Varying a nanobody against an SH3 domain-containing protein

The target was an SH3 domain-containing protein from Streptosporangiales.

Target sequence: MAVEDTAQRAVRFDFRVPGVRIFARPDGGPTRQGLGYPGQGFEVDNFAAGAPYTCDWEHGRNVATGVVGWVPSCNTVA

Starting nanobody, numbered sequentially along the chain: EVQLQESGGGLVQAGGSLRLSCAASGSTISNYRMGWYRQAPGKQREVVAVISSSGQAVYVDSVKGRFTISRDNAKNTVYLQMNSLKPEDTAVYYCNVPGAPGGIGGEWGKGTLVTVSS

The two are predicted to dock like this:
Amino acid sequence: MAVEDTAQRAVRFDFRVPGVRIFARPDGGPTRQGLGYPGQGFEVDNFAAGAPYTCDWEHGRNVATGVVGWVPSCNTVA
Amino acid sequence: EVQLQESGGGLVQAGGSLRLSCAASGSTISNYRMGWYRQAPGKQREVVAVISSSGQAVYVDSVKGRFTISRDNAKNTVYLQMNSLKPEDTAVYYCNVPGAPGGIGGEWGKGTLVTVSS
Repeated sequence: MAVEDTAQRAVRFDFRVPGVRIFARPDGGPTRQGLGYPGQGFEVDNFAAGAPYTCDWEHGRNVATGVVGWVPSCNTVA
Repeated sequence: EVQLQESGGGLVQAGGSLRLSCAASGSTISNYRMGWYRQAPGKQREVVAVISSSGQAVYVDSVKGRFTISRDNAKNTVYLQMNSLKPEDTAVYYCNVPGAPGGIGGEWGKGTLVTVSS
């Protein structure tokens, strides 16, 4: 029996630099949910468009701390 | 330097399917995450799907269950299988490296136009 699974739930990335800000909204507004550090992991499950000529936004969870929010794609690495 | 070339676009009726290809040359992409993006007329370019170097994939909600991103590292190529196409999927589709900090990728190609008629 073959099952084709075309849906994916999340992909594990990581924070590129120490102290990456994790925001409540995908626009970099004043509300910061917390921080991310290399080695903690950022499990990404969705995206939003960034402003023109800027990085897109990744929605996810800091695996080490449980903080959920939006991070620019420029601040994560595979 | 790496060059990315998109292909496989065309005109298709709603409900139809297309398979896009992103062929990389100049450097191996097997160690990089890769993404498909699209830009409709008058709109910002947006993320569609991202595939990790290990083959795990994540999608925007609007395409989940309809689109499948995959990669063939031996061919240095990334694919986007688009099923159950809708007129709102009409856009120029691009591939690139998400968040590239000055490494592979970073330059946008010409893209491949997908037109979905009702």

All structures here were computed, so every effect on binding is a prediction, not a measurement.

The first variant, Q56N+A100G+I104Y, was expected to be a weaker binder than the starting design, which served as the reference. Binder Gln56 had rested against target Val11, while Ala100 and Ile104 had no steady contacts. The shorter asparagine may have fallen short of Val11, but the variant could not be placed reliably on the target.

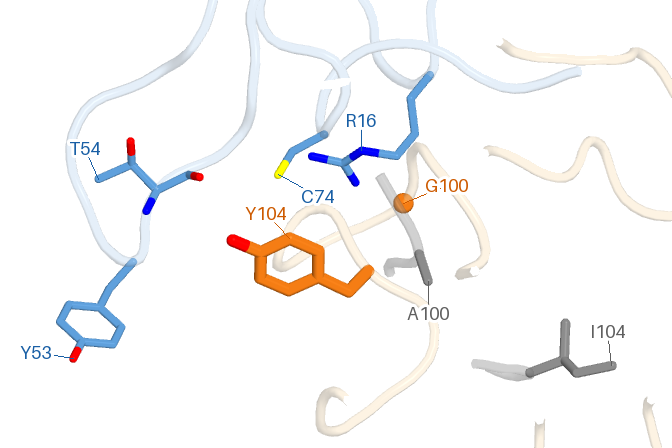
I104Y and A100G overlaid on the reference pose near target Arg16, Tyr53, Thr54 and Cys74, with old side chains gray, new ones orange and target residues blue. In every panel, a dashed line is a polar contact in that particular model; the discussion ignores those that don't recur across predictions.

With V50I+Y59R+G99F, predicted affinity decreased. Binder Val50 had packed against target Phe47, Tyr59 had grazed Gln8 and the Asp45 to Phe47 strand, and Gly99 had brushed Ser73 and Cys74. Larger side chains at 50 and 99 might have crowded these surfaces, though no trustworthy pose emerged to show it.

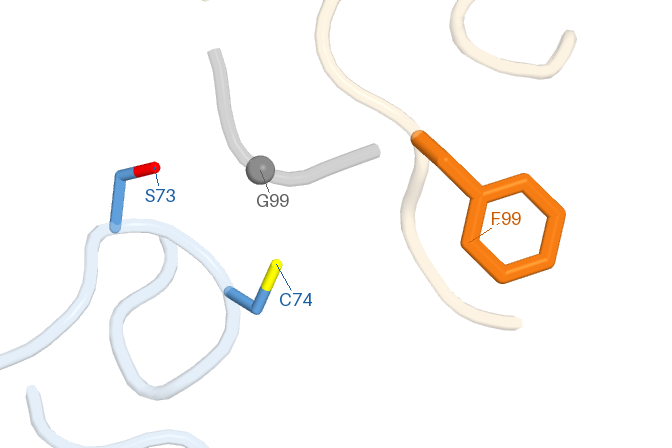
G99F superimposed on the reference pose beside target Ser73 and Cys74.

Predicted binding was reduced for R33N+V50A+Y59W+G99N. Arg33, in the binder's CDR1 loop, had packed against target Phe13, Val77 and Ala78, formed a salt bridge with Glu58, and hydrogen bonded to Ser73 and Thr76. Asparagine has neither that reach nor that charge, and alanine offers Phe47 less surface than valine. The pose was uncertain, so these remained only plausible causes.

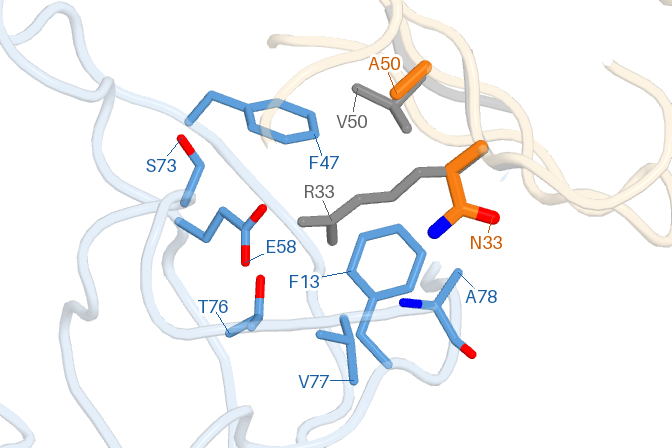
R33N and V50A laid onto the reference pose among target Phe13, Phe47, Glu58 and Thr76.

R33I+A57V+Y59D+G99K was predicted to be damaging. Isoleucine could supply greasy surface at binder position 33, but none of arginine's side-chain hydrogen bonds. Aspartate at 59 also brought negative charge near target Asp45, and valine enlarged Ala57, which had skimmed target Gln8 through Val11. Without a dependable pose, these effects could not be separated.

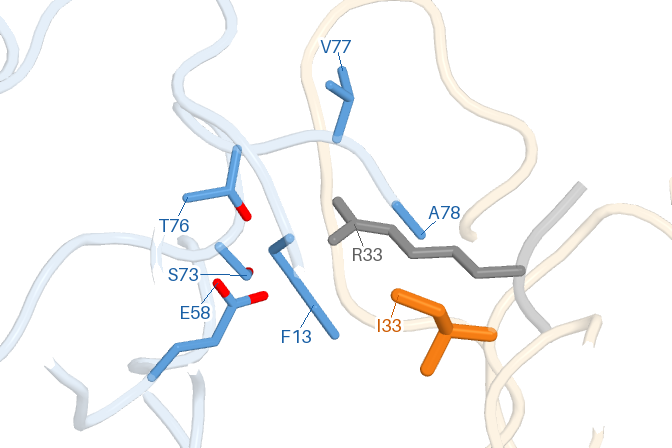
R33I with target Phe13, Glu58, Ser73, Thr76, Val77 and Ala78.

A57Y+Y59L+G99A had lower predicted affinity. All three binder positions had made only glancing contacts, yet the variant had no convincing placement on the target. The old contacts offered little explanation.

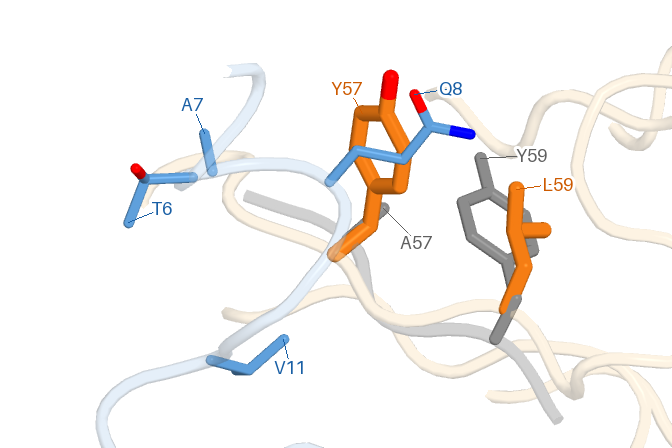
A57Y and Y59L near target Thr6, Ala7, Gln8 and Val11.

Q56L+Y59H+G99P was expected to bind more weakly. Leucine at binder position 56 was a reasonable chemical match for target Val11, but it came with a smaller, more polar ring at 59 and a backbone-stiffening proline in CDR3. How this variant would sit was unresolved.

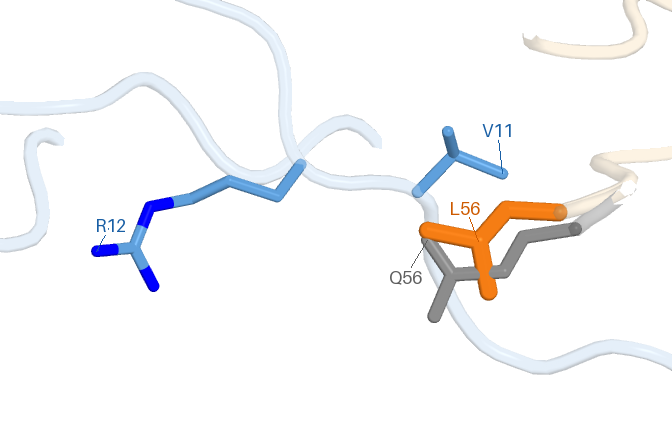
Q56L overlaid on the reference pose next to target Val11 and Arg12.

For R33K+V50R+A57P+Y59W, predicted affinity fell. Lysine kept the charge at binder position 33 but lacked arginine's broad hydrogen-bonding tip. Arginine at 50 put a long, charged side chain where valine had met target Phe47. Either could have hurt, and the model was too uncertain to decide.

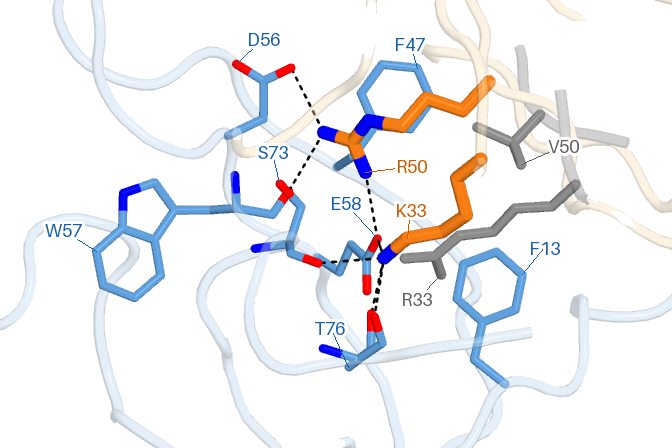
R33K and V50R with target Phe13, Phe47, Asp56, Glu58 and Thr76.

Y59L alone reduced predicted binding. Although binder Tyr59 had only grazed the target, replacing it with leucine was enough to lose a reliable pose. Its ring may have supported the shape of CDR2, something the contacts could not show. Because every earlier variant except the first had also replaced Tyr59, this cast doubt on blaming their other changes.

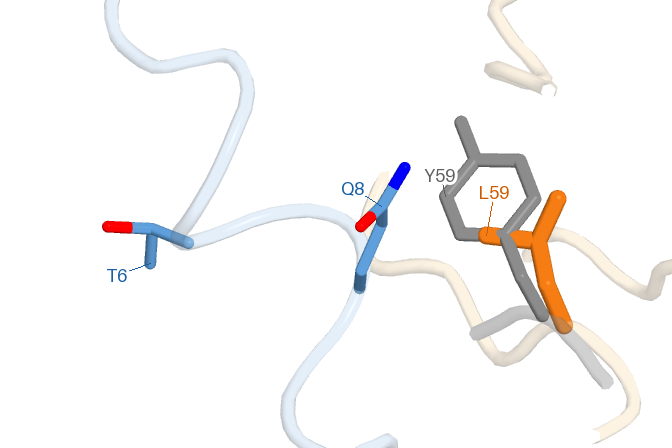
Y59L beside target Thr6 and Gln8.

M34L+A57F+P98Y increased predicted affinity greatly and became the reference. Binder Pro98 had made no steady contact, whereas Tyr98 packed against target Phe13, Phe47 and Ser73 and hydrogen bonded to Glu58. Phe57 settled against target Gln8, which alanine had hardly reached, and position 34 still had no steady contact. Elsewhere, binder Asp61 gained packing with target Asn46, while Arg33 lost its salt bridge to Glu58. The two new rings probably filled unused space, though neither was tested alone.

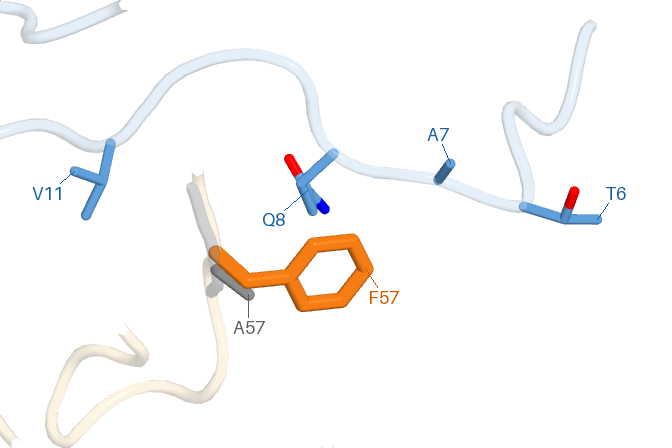
A57F alongside target Thr6, Ala7, Gln8 and Val11.

F57M+Y98F+G99K was expected to be a much weaker binder than this new reference. Binder Met57 gave up the packing on target Gln8. Phe98 still touched target Phe47, but lost Phe13 and, lacking a hydroxyl, the hydrogen bond to Glu58. Lys99 formed a salt bridge with target Asp56 and hydrogen bonds to the backbone of Ala51 and Thr54. The pose shifted, and binder Arg33 regained its Glu58 salt bridge while leaving Val77. The added charge pairs apparently could not make up for the disturbed fit.

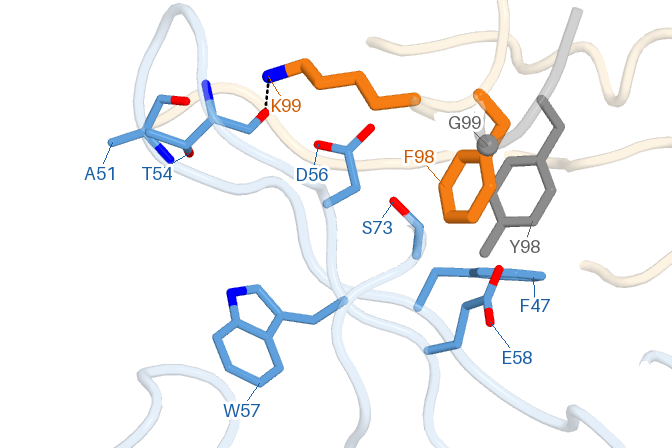
Y98F and G99K among target Phe47, Ala51, Thr54, Asp56, Glu58 and Ser73.

Predicted affinity was lower with T28S+S30R+F57T. Binder positions 28 and 30 had no steady target contact before or after. Thr57 merely brushed target Arg9 and Val11 where phenylalanine had leaned on Gln8, and binder Asp61 lost its packing and backbone hydrogen bond with target Asn46. Removing the ring was the likeliest cause.

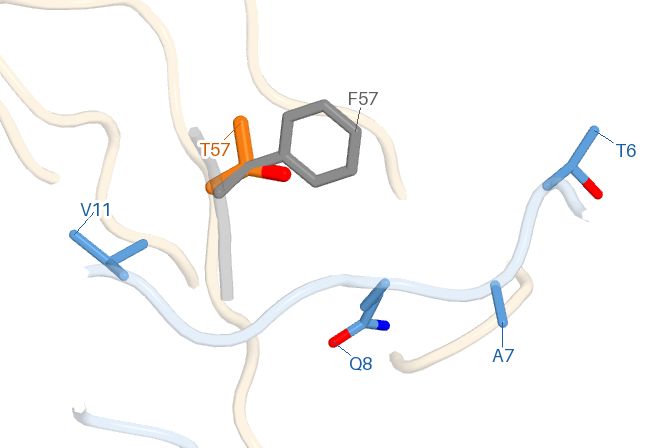
F57T near target Thr6, Ala7, Gln8 and Val11.

V58Q+Y98L+G99R+A100E sharply reduced predicted binding. Binder Val58 had nestled among target Arg9, Ala10, Val11, Asp45 and Phe47, a snug site that probably suited a longer, polar glutamine poorly. Leucine at 98 also removed both the ring and the hydroxyl. No credible pose remained.

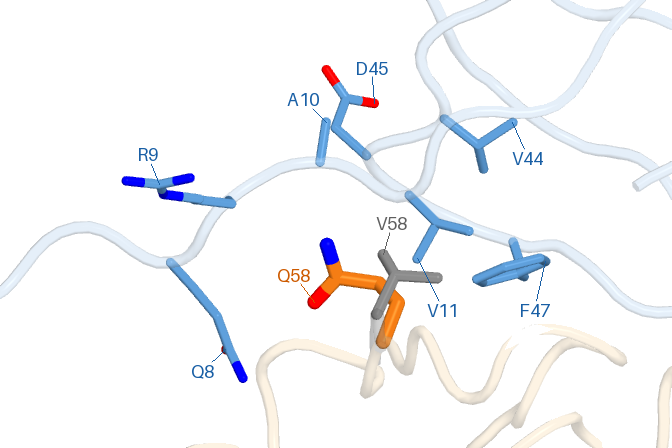
V58Q surrounded by target Arg9, Ala10, Val11, Asp45 and Phe47.

S52T+F57A+Y98G+G105T was predicted to be highly damaging. It stripped away the binder rings that had met target Gln8, Phe13 and Phe47, while Ser52 had touched the target only lightly and Gly105 had no steady contact. The missing rings offered the simplest explanation, although the variant's placement was unreliable.

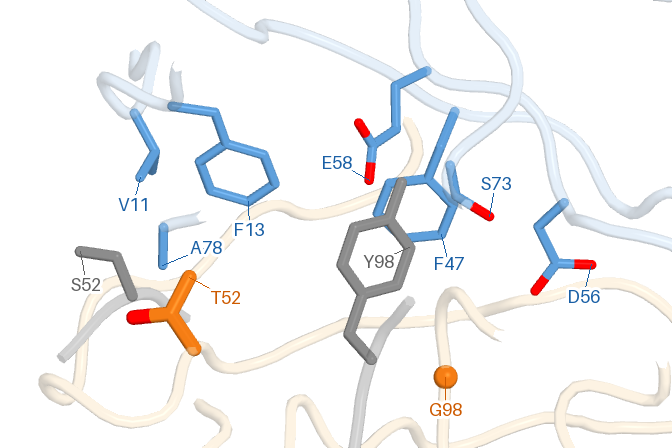
Y98G and S52T with target Val11, Phe13, Phe47, Glu58 and Ser73.

S52T by itself improved predicted binding and was carried into the reference. Serine at this CDR2 position had only skimmed target Val11 and Phe13, but threonine packed against Phe13, presumably through its extra methyl group. Binder Val58 lost contact with target Ala10, yet the net effect was favorable. A useful change had thus been hidden among its companions in the previous variant.

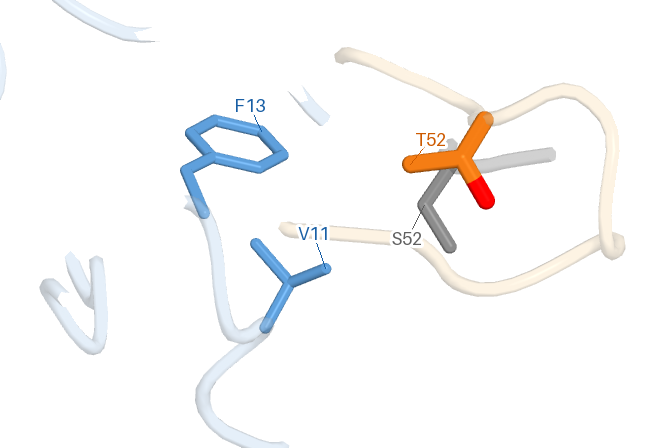
S52T next to target Val11 and Phe13.

N31S+Q56R+Y59F+A100E was predicted to be advantageous, and all four changes were kept. Binder position 31 still had no steady contact. Arg56 loosened the packing on target Val11, and Phe59 lost the packing that tyrosine had by then made on Gln8, while preserving an aromatic ring. Binder Tyr37 also lost a hydrogen bond to target Asp56. Glu100 came near target Arg16, perhaps a favorable approach of opposite charges, but formed no salt bridge. The contacts did not explain the gain.

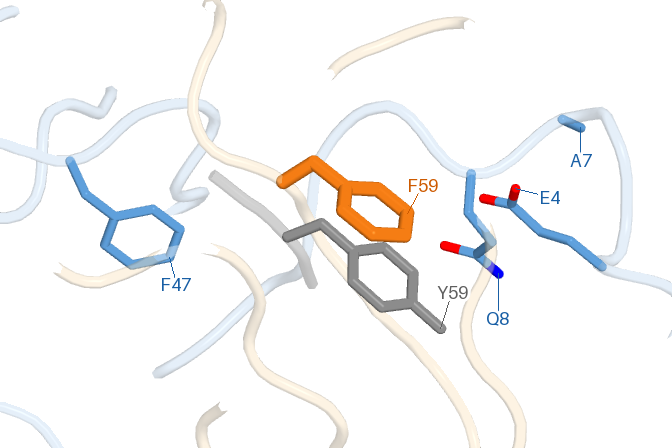
Y59F near target Glu4, Ala7, Gln8 and Phe47.

With R33Y+V58A+F59W+G99S, predicted affinity dropped steeply. Binder Arg33 had still been packing on target Phe13, Val77 and Ala78 and hydrogen bonding to Thr76, despite lying near the like charge of Arg16. Alanine at 58 shrank a well-enclosed side chain, tryptophan enlarged the ring at 59, and serine replaced a glycine whose backbone had bonded to target Arg16. With no firm pose, the loss could not be assigned to one change.

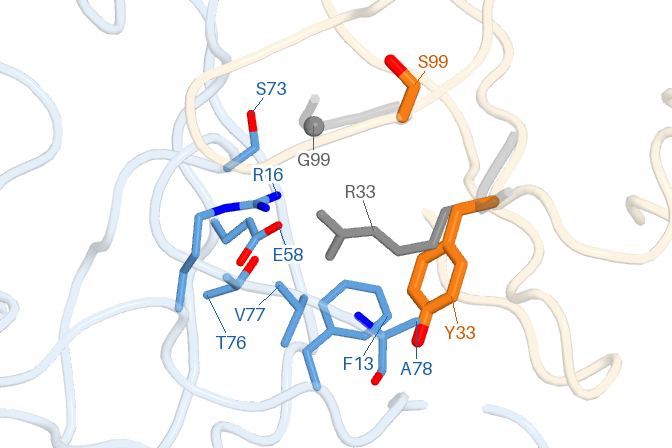
R33Y and G99S laid onto the reference pose near target Phe13, Arg16, Glu58 and Thr76.

The best design overall carried N31S+M34L+S52T+Q56R+A57F+Y59F+P98Y+A100E. Its predicted affinity was far higher than that of the start, and its modeled interface was moderately confident.

Final sequence: EVQLQESGGGLVQAGGSLRLSCAASGSTISSYRLGWYRQAPGKQREVVAVITSSGRFVFVDSVKGRFTISRDNAKNTVYLQMNSLKPEDTAVYYCNVYGEPGGIGGEWGKGTLVTVSS

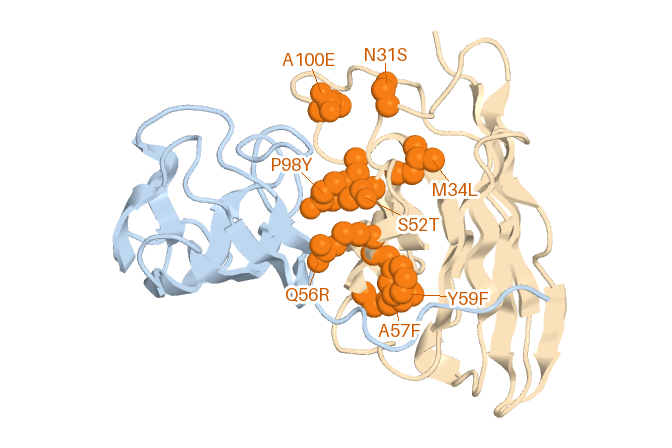
The whole final complex, with the target pale blue, the binder pale orange and side chains that differ from the start shown as orange spheres.

For this target, the predictions favored compact hydrophobic side chains around target Phe47, supplied by binder Val47, Val50, Val58 and Val60, with Val58 also reaching target Val11. They favored tyrosine at binder position 98, pairing a ring against Phe47 with a hydroxyl for Glu58, and phenylalanine at 57 against target Asp5 and Gln8. Target Phe13 was well served by binder Thr52, the only gain traced to a single change, and by Arg33, which also hydrogen bonded to target Thr76. Polar framework residues completed the modeled interface: binder Arg45 paired with target Asp56, Asp61 bonded to Asn46, and Lys64 to the backbone of Asp45.

The predictions also favored tyrosine or phenylalanine at binder position 59, where leucine was unfavorable on its own despite the light contact. They argued against giving up the rings at 57 and 98, replacing Arg33, Val50 or Val58, or adding a side chain to Gly99, though those changes were only tried in combinations. Overall, they favored close packing on the target's exposed phenylalanines, supported by well-placed hydrogen bonds, over extra salt bridges that came with a shifted pose.